# Designing a minibinder against a HEPN domain protein

The target, a HEPN domain-containing protein from Alphaproteobacteria: MLYEVEGFPLASPKPLSVVEVRAEAKRHFAHWFSKATQRFELAQEAVSRRYDKEAAFDLHQVTEILYHCVLLVLTLYSPKLHRLNRLRPLAEGVDPRRIEAWPRDTRFARRCFARLDRAYVDARYSPHYEITGEELTWLVERIGVLREIVAAICAEKLDGHS

The starting design, a 72-residue minibinder: MKEVIEFLQKMKDEIEEILESNMIELIEYVFDGNNPGGISFTEEQKDKVWKIYNALNETLEIIDDLIEELEQ

Modelled complex:
């Protein structure tokens, strides 16, 4: 019956002030962005060791955490979702002009994103899940771009620019 | 064309919801041993669960292809 969003007291009788909203957003950024960064470093190590399925799963988790991070910082809310096809439109909807990490103009780019999204299930449970070193290298590059975009958007929000 | 794309987008959203919720739960129940009583499944039954999952994902690919074609 009762529902608590992470970082908010349930049943607050007043809306948060601008100062309180910014403070909560800063706590979200400090927690989730550092978690994404640490996980991204581990994912890159998995790629270098050719642990391809483990790397794909970790890269999925980095992407998921980065999307949760930007949603929490900008809106104080992120739904509990794992599929990137669901998170991506929500996160991009917050600032559609600025979150452009995923090219759609080649079949290769679209395949890489699809394989990333499926890693959450397939890397855990399918002996047939395959991802190439080329695809992983491309994903590392694109997730690095996403991480920089998320950092920039969150920094702007936390500095009080409108 | 706009109305057709809107129908397809709605279908896509509904399929994504199934994949995120009921489909993942079914896969975990069947493959992860996260079921009450430790019920085991035959390989044929497991293959059918994977076929359902893959069919849903393939349907999403077809929807995306059609939307892309219609937007041209």
């Amino acid at each position: 019956m009762l529902y608590e969003v992470e970082g908010f007291p349930l049943a607050s009788p007043k809306p948060l002030s601008v100062v309180e909203v910014r403070a909560e957003a800063k706590r979200h950024f400090a927690h989730w962005f550092s978690k994404a960064t640490q996980r991204f470093e581990l994912a890159q190590e998995a790629v270098s060791r050719r642990y391809d399925k483990e790397a794909a799963f970790d890269l999925h988790q980095v992407t998921e955490i980065l999307y949760h991070c930007v949603l929490l910082v900008l809106t104080l809310y992120s739904p509990k979702l794992h599929r990137l096809n669901r998170l991506r439109p929500l996160a991009e909807g917050v600032d559609p002009r600025r979150i452009e990490a995923w090219p759609r103009d080649t079949r290769f780019a679209r395949r890489c994103f699809a394989r990333l999204d499926r890693a959450y299930v397939d890397a855990r449970y399918s002996p047939h899940y395959e991802i190439t070193g080329e695809e992983l290298t491309w994903l590392v590059e694109r997730i690095g771009v996403l991480r920089e975009i998320v950092a920039a958007i969150c920094a702007e929000k936390l500095d009080g620019h409108s | 064309m706009k109305e057709v794309i809107e129908f397809l987008q709605k279908m896509k959203d509904e399929i994504e919801e199934i994949l995120e919720s009921n489909m993942i739960e079914l896969i975990e129940y069947v493959f992860d041993g996260n079921n009450p009583g430790g019920i085991s499944f035959t390989e044929e039954q497991k293959d059918k669960v994977w076929k359902i999952y893959n069919a849903l994902n393939e349907t999403l690919e077809i929807i995306d292809d059609l939307i892309e074609e219609l937007e041209q």

The site was rich in arginine. One stretch of the target presented Leu81, His82, Arg83, Asn85 and Arg86. Another, largely helical, ran from Ala114 through Arg118, Val121, Asp122 and Arg124 to Tyr125, with Arg104, Arg107 and Arg110 nearby. The binder's first helix reached both stretches, while its second helix lay against the latter. Residues numbered 80 or above belong to the target, and all lower numbers belong to the binder.

All structures and binding outcomes here came from a structure prediction model, and none was measured in an assay. Each trial made substitutions in the best design so far, the incumbent, and was compared with it.

## The Arg83 loop and the surface around Val121

Trial 1 combined E16Q and N54Y and ranked far lower than the starting design. The binder's Glu16 had formed a salt bridge with target Arg83 and a hydrogen bond to Asn85, while Asn54 had hydrogen-bonded to Arg118. The variant could not be placed reliably on the target. Glutamine removes the charge for the bridge, and tyrosine is much bulkier than asparagine, so either might have been responsible.

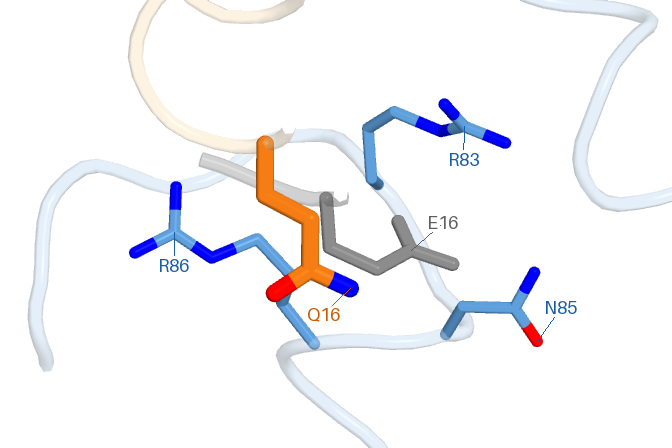
E16Q beside target Arg83, Asn85 and Arg86, with the old side chain in gray, the new one in orange and target residues in blue. Each close-up shows one of several predicted models, with close polar atoms joined by dashes; a bond that most other predictions lack is treated as absent in the text.

In trial 2, L19F with Y53I lowered the predicted affinity. Leu19 had rested against target Arg83, and Tyr53 had lain against Val121 and Asp122, hydrogen-bonding to the latter. Again the model found no dependable binding position. An isoleucine side chain cannot make that hydrogen bond, a plausible cost, though the larger ring at 19 may also have interfered.

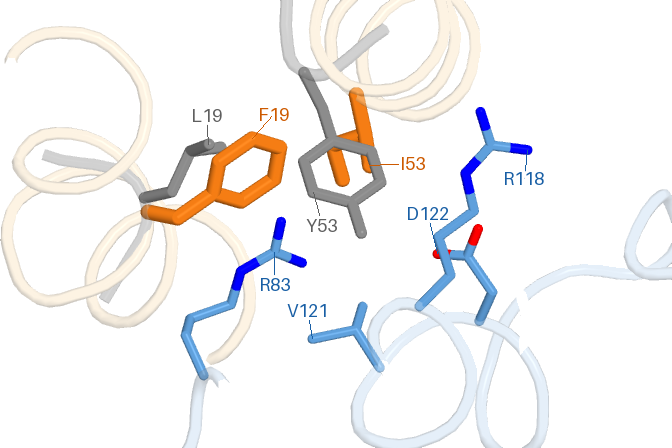
Y53I and L19F with target Arg83, Arg118, Val121 and Asp122.

Trial 3, F31N with Y53W, ranked higher and became the incumbent. Asn31 touched target Tyr125, as the phenylalanine had. Trp53 kept the contact with Val121 and the hydrogen bond to Asp122, which suits an indole, a broad nonpolar face carrying an NH donor. Elsewhere, binder Ile24 and Asn57 reached Arg83 and Glu61 met Ala114, although Glu17 left Arg86 and Trp50 left Tyr125. The helices may have seated better, but the gain could not be assigned to either substitution alone.

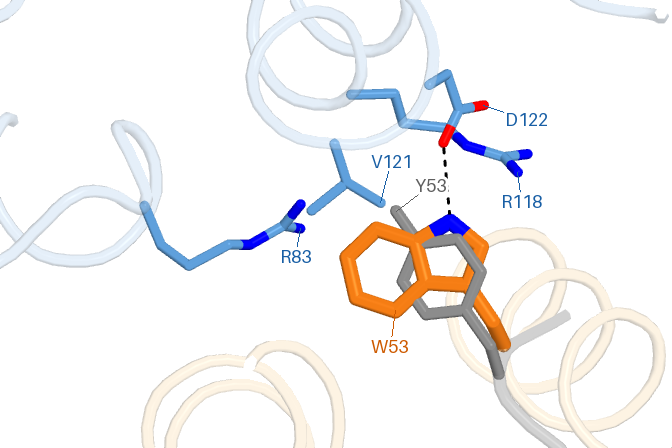
Y53W among target Arg83, Arg118, Val121 and Asp122.

## Tyr125 and the margins of the interface

D32Y and E68H, in trial 4, gave a far lower predicted affinity. Tyr32 still touched target Tyr125 but lacked the aspartate's hydrogen bond to it. His68 stayed against Arg110 and added a hydrogen bond. Meanwhile binder Glu16 lost its bridge to Arg83 and its packing against Asn85 and Arg86. New contacts, including a bridge from Glu20 to Arg86, apparently did not compensate. Both substitutions removed an acid, probably unhelpful against so basic a site.

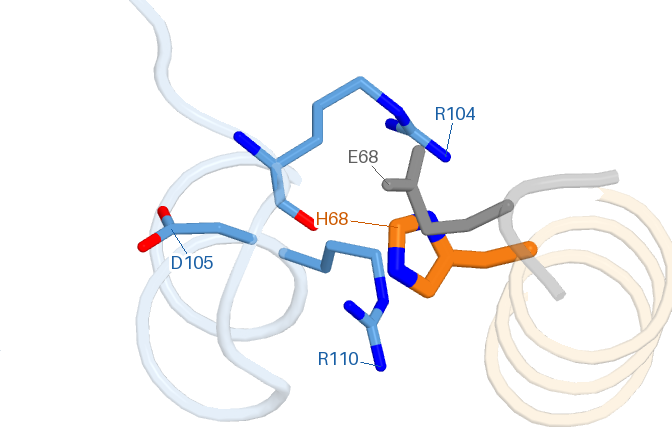
E68H near target Arg104, Asp105 and Arg110.

Trial 5 introduced W50M and N57E and ranked about level with the incumbent, which stayed. Trp50 had covered target Val121, Asp122 and Ser126, whereas the flexible methionine touched Val121 and Tyr125. Glu57 turned the asparagine's hydrogen bond with Arg83 into a salt bridge and remained against Arg118. Farther along that helix, Glu61 lost Ala114 and Asp65 lost its bridge to Arg110, so gains and losses may have cancelled.

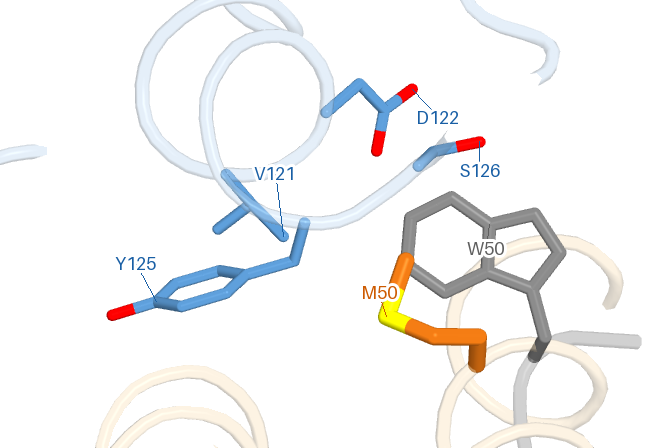
W50M against target Val121, Asp122, Tyr125 and Ser126.

With E25G and S40D, trial 6 raised the predicted affinity, and both were carried forward. Neither position, one in the first helix and one in the binder's loop, engaged the target consistently before or after. Trp50 regained target Tyr125 while leaving Asp122, and Glu20 lost its packing against His82 and Arg86. These shifts did not explain the improvement.

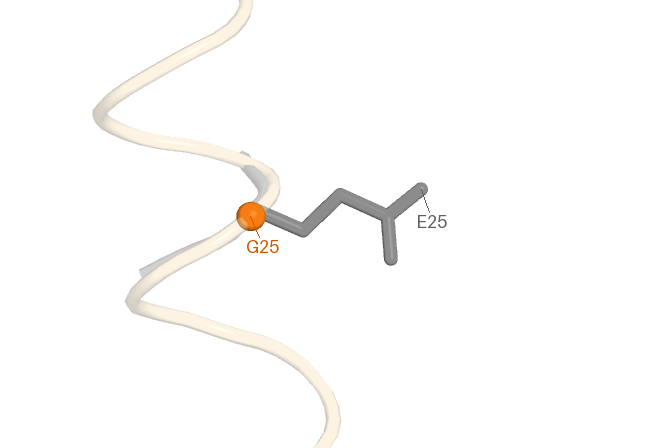
E25G, with no target residue close enough to be drawn.

Trial 7 brought together S21D, I27V and W50M, and the predicted affinity was essentially unchanged. Asp21 grazed target Arg86, where the serine had made no lasting contact. Val27 kept the isoleucine's contacts with Val121 and Tyr125, but Met50 held only Tyr125, giving up Val121 and Ser126. Binder Ile24 also left Val121, and a bridge from Glu68 to Arg110 appeared as one from Glu17 to Arg86 disappeared. The smaller nonpolar side chains seemed tolerable in this combination, but the incumbent was kept.

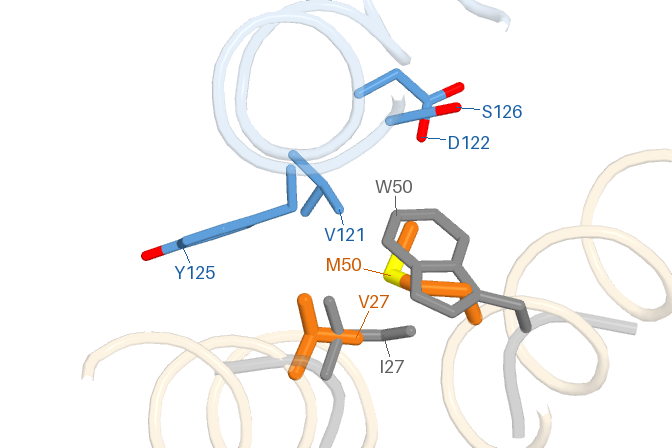
W50M and I27V beside target Val121, Asp122, Tyr125 and Ser126.

## The arginines along the two helices

The pair in trial 8, D65N and E68K, ranked lower. Asp65, late in the second helix, had formed salt bridges with target Arg107 and Arg110, and the neutral asparagine made no persistent contact. Glu68 had lain against Arg104 and Arg110, while lysine kept only Arg110 and put a positive charge beside it. Lost attraction and added repulsion together offered a likely explanation.

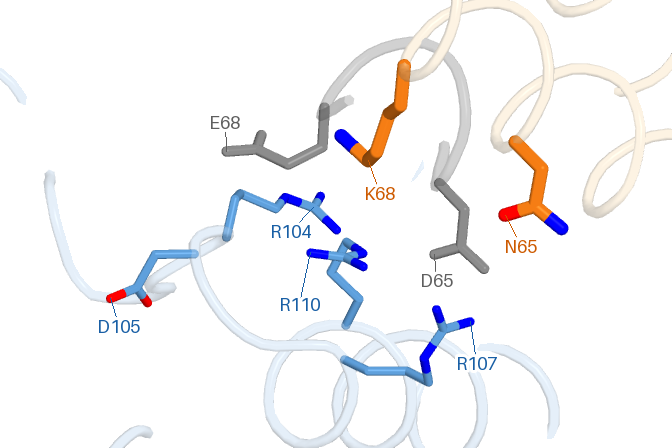
E68K and D65N facing target Arg104, Asp105, Arg107 and Arg110.

Predicted affinity fell in trial 9, which paired K12M with L19F. Lys12 had only brushed target Asn85, and methionine lost that touch. Phe19 lay against Arg83 as leucine had, but binder Asn57 lost its hydrogen bond to that arginine and Glu61 lost Ala114, even as Asp64 gained a bridge to Arg104. Since trial 2 also contained L19F, the ring may disturb the arrangement around Arg83, though it was never tested alone.

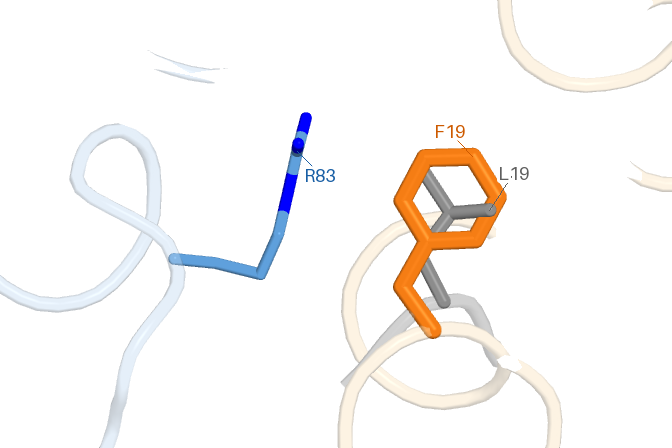
L19F next to target Arg83.

## The binder's periphery and the contacts near Arg124

Trial 10 made E3K, G37E and E43Q and ranked below the incumbent. None of these positions, in the first helix, loop and second helix respectively, held on to the target in either design. Even so, Asp65 lost its bridge to target Arg110, Glu61 left Ala114, and Trp50 traded Tyr125 for Asp122. A less negative net charge or a stiffer loop might have mattered, but the contacts gave no direct cause.

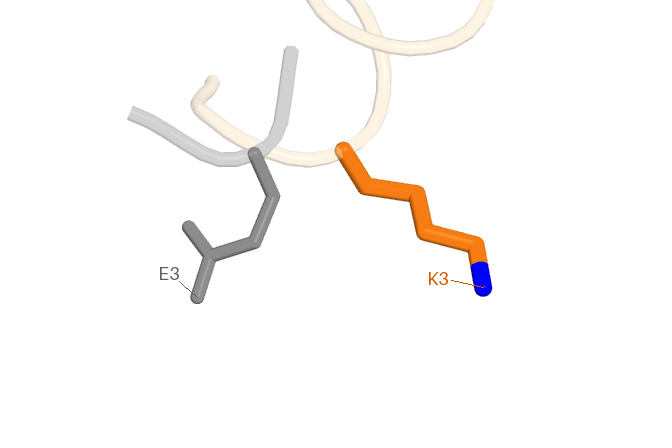
E3K, which has no target residue near enough to show.

E28Q, W53I and N57S made up trial 11, where predicted affinity dropped sharply. Glu28 had bridged to target Arg124 and touched Tyr125, Trp53 had engaged Val121 and Asp122, and Asn57 had contacted Arg83 and Arg118. The variant's position on the target was uncertain. Removing a charge, an aromatic donor and some reach at once probably stripped away too much, and their shares could not be separated.

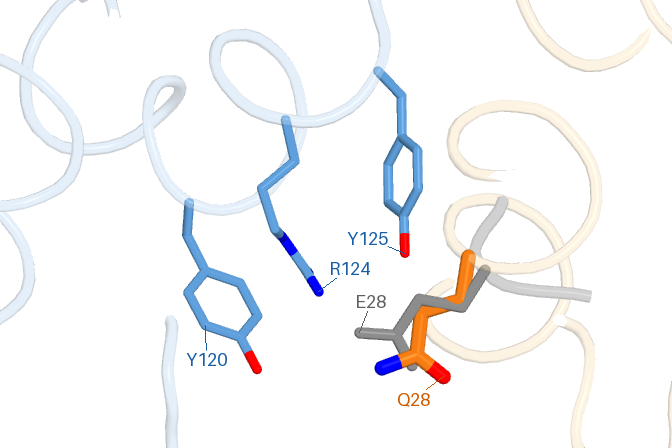
E28Q with target Tyr120, Arg124 and Tyr125, the variant laid onto the earlier design's pose.

Trial 12 carried E6K, F41Y and L60V, ranked higher, and replaced the incumbent. Positions 6 and 41 stayed clear of the target. In the second helix, Leu60 had skimmed target Arg83, and the shorter valine skimmed Asn85 instead. Binder Glu20 recovered its contact with Arg86, and Trp50 regained Asp122. A small change in seating could account for this, though the contacts did not identify its source. The added lysine showed that net charge alone did not set the ranking.

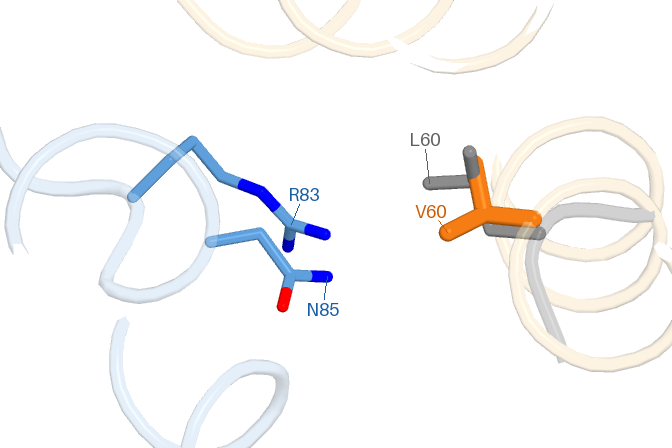
L60V near target Arg83 and Asn85.

## Val121 and the Arg104–Arg110 patch

In trial 13, I27V, W53Y and E68D together lowered the predicted affinity. Val27 and Tyr53 kept their predecessors' contacts, including the hydrogen bond to target Asp122. Asp68 formed salt bridges with Arg104 and Arg110, which the glutamate had simply lain against. However, binder Trp50 lost Val121 and Tyr125, so thinner nonpolar packing may have contributed.

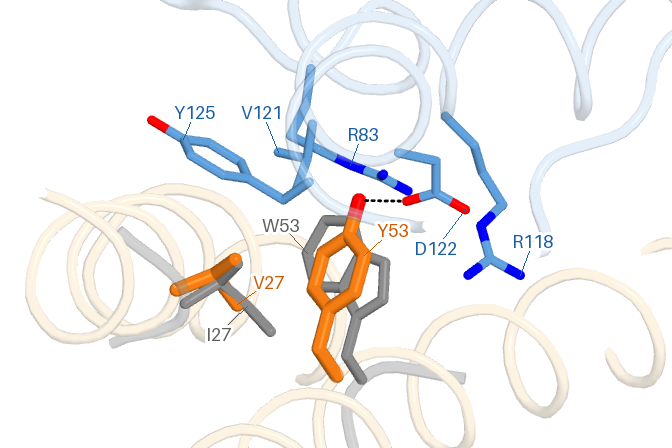
W53Y and I27V with target Arg83, Arg118, Val121, Asp122 and Tyr125.

Trial 14, comprising E3K, K51E and E68D, ranked lower. Positions 3 and 51 had no lasting contact with the target before or after. Asp68 again bridged to target Arg104 and Arg110, and the rest of the interface was unchanged, leaving the decline unexplained by the contacts.

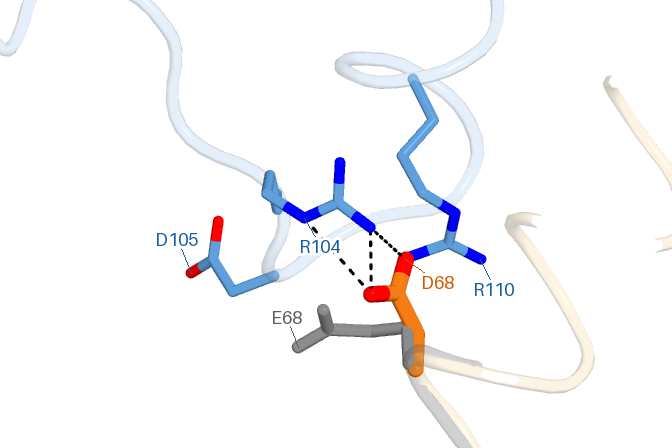
E68D beside target Arg104, Asp105 and Arg110.

When trial 15 coupled F7M with E68D, predicted affinity went down. Position 7 remained away from the target, while Asp68 made the same bridges and also leaned against Arg110. Every variant containing E68D had thus ranked lower despite different partners, which cast suspicion on it without isolating it. Aspartate is shorter than glutamate and less favorable in a helix, costs that might outweigh the new bridges.

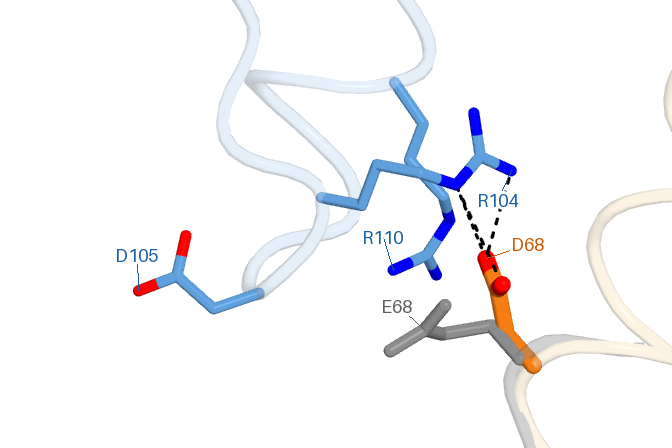
E68D in the F7M variant, with target Arg104, Asp105 and Arg110.

## The first helix between His82 and Arg124

Trial 16 tested E20L with E28F and ranked far below the incumbent. Glu20 had nestled against target Leu81, Arg83 and Arg86 and hydrogen-bonded to the backbone of His82 and Arg83. Glu28 had supplied the bridge to Arg124. Nonpolar side chains can do neither polar job, which probably explains why no convincing complex emerged.

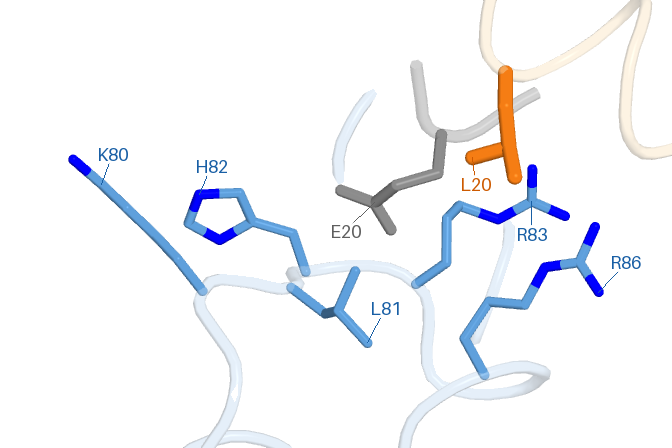
E20L by target Lys80, Leu81, His82, Arg83 and Arg86.

For E28G with N57Q, in trial 17, the predicted affinity was much lower. Glycine removed the side chain that had met target Arg124 and Tyr125, and glutamine lengthened the one that had hydrogen-bonded to Arg83. The model could not settle on a placement. Position 57 had accepted the similarly sized glutamate in trial 5, whereas every variant lacking Glu28 lost a reliable placement, making that loss the likelier cause.

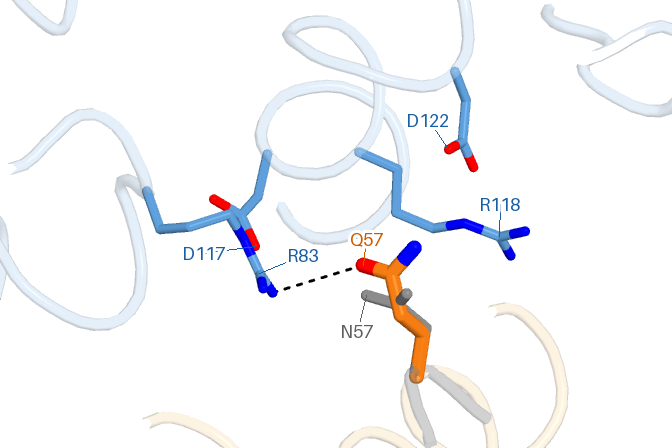
N57Q among target Arg83, Asp117, Arg118 and Asp122.

## What the target wants from a binder

The best design was that of trial 12, carrying E6K, E25G, F31N, S40D, F41Y, Y53W and L60V. It ranked far higher than the start, and its interface was predicted with confidence.

Its sequence: MKEVIKFLQKMKDEIEEILESNMIGLIEYVNDGNNPGGIDYTEEQKDKVWKIWNALNETVEIIDDLIEELEQ

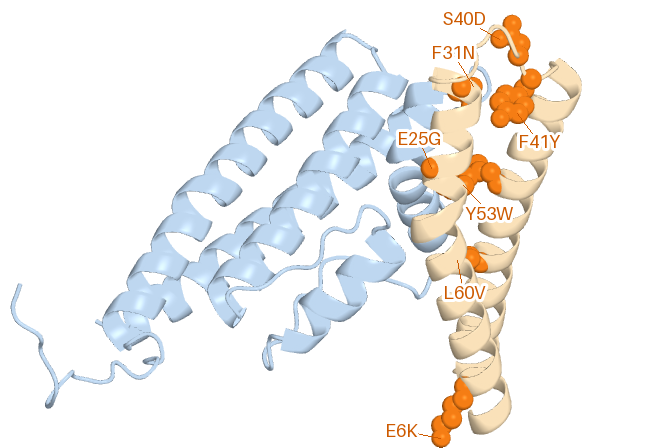
The final complex, with the target in pale blue, the binder in pale orange and side chains that differ from the start as orange spheres.

The predictions favored acids along the binder's first helix: Glu16 for target Arg83, Glu20 for the backbone of His82 and Arg83, Glu28 for Arg124, and Asp32 for Tyr125. Around target Val121 they favored nonpolar packing from Ile24, Ile27 and Trp50, although valine at 27 and methionine at 50 were tolerated in some combinations. Position 53 seemed to need an aromatic donor for Asp122, with tryptophan in the best design. Along the second helix, Asn54 and Asn57 offered polar partners to Arg118 and Arg83, and Asp65 and Glu68 suited the patch around Arg110.

The changes to avoid, by these predictions, were neutralizing those acids, putting isoleucine at 53 or phenylalanine at 19, and replacing Glu68, even with aspartate. Because substitutions always came in groups, each preference remains an inference. Extra salt bridges did not guarantee a higher rank, while changes away from the interface sometimes accompanied one.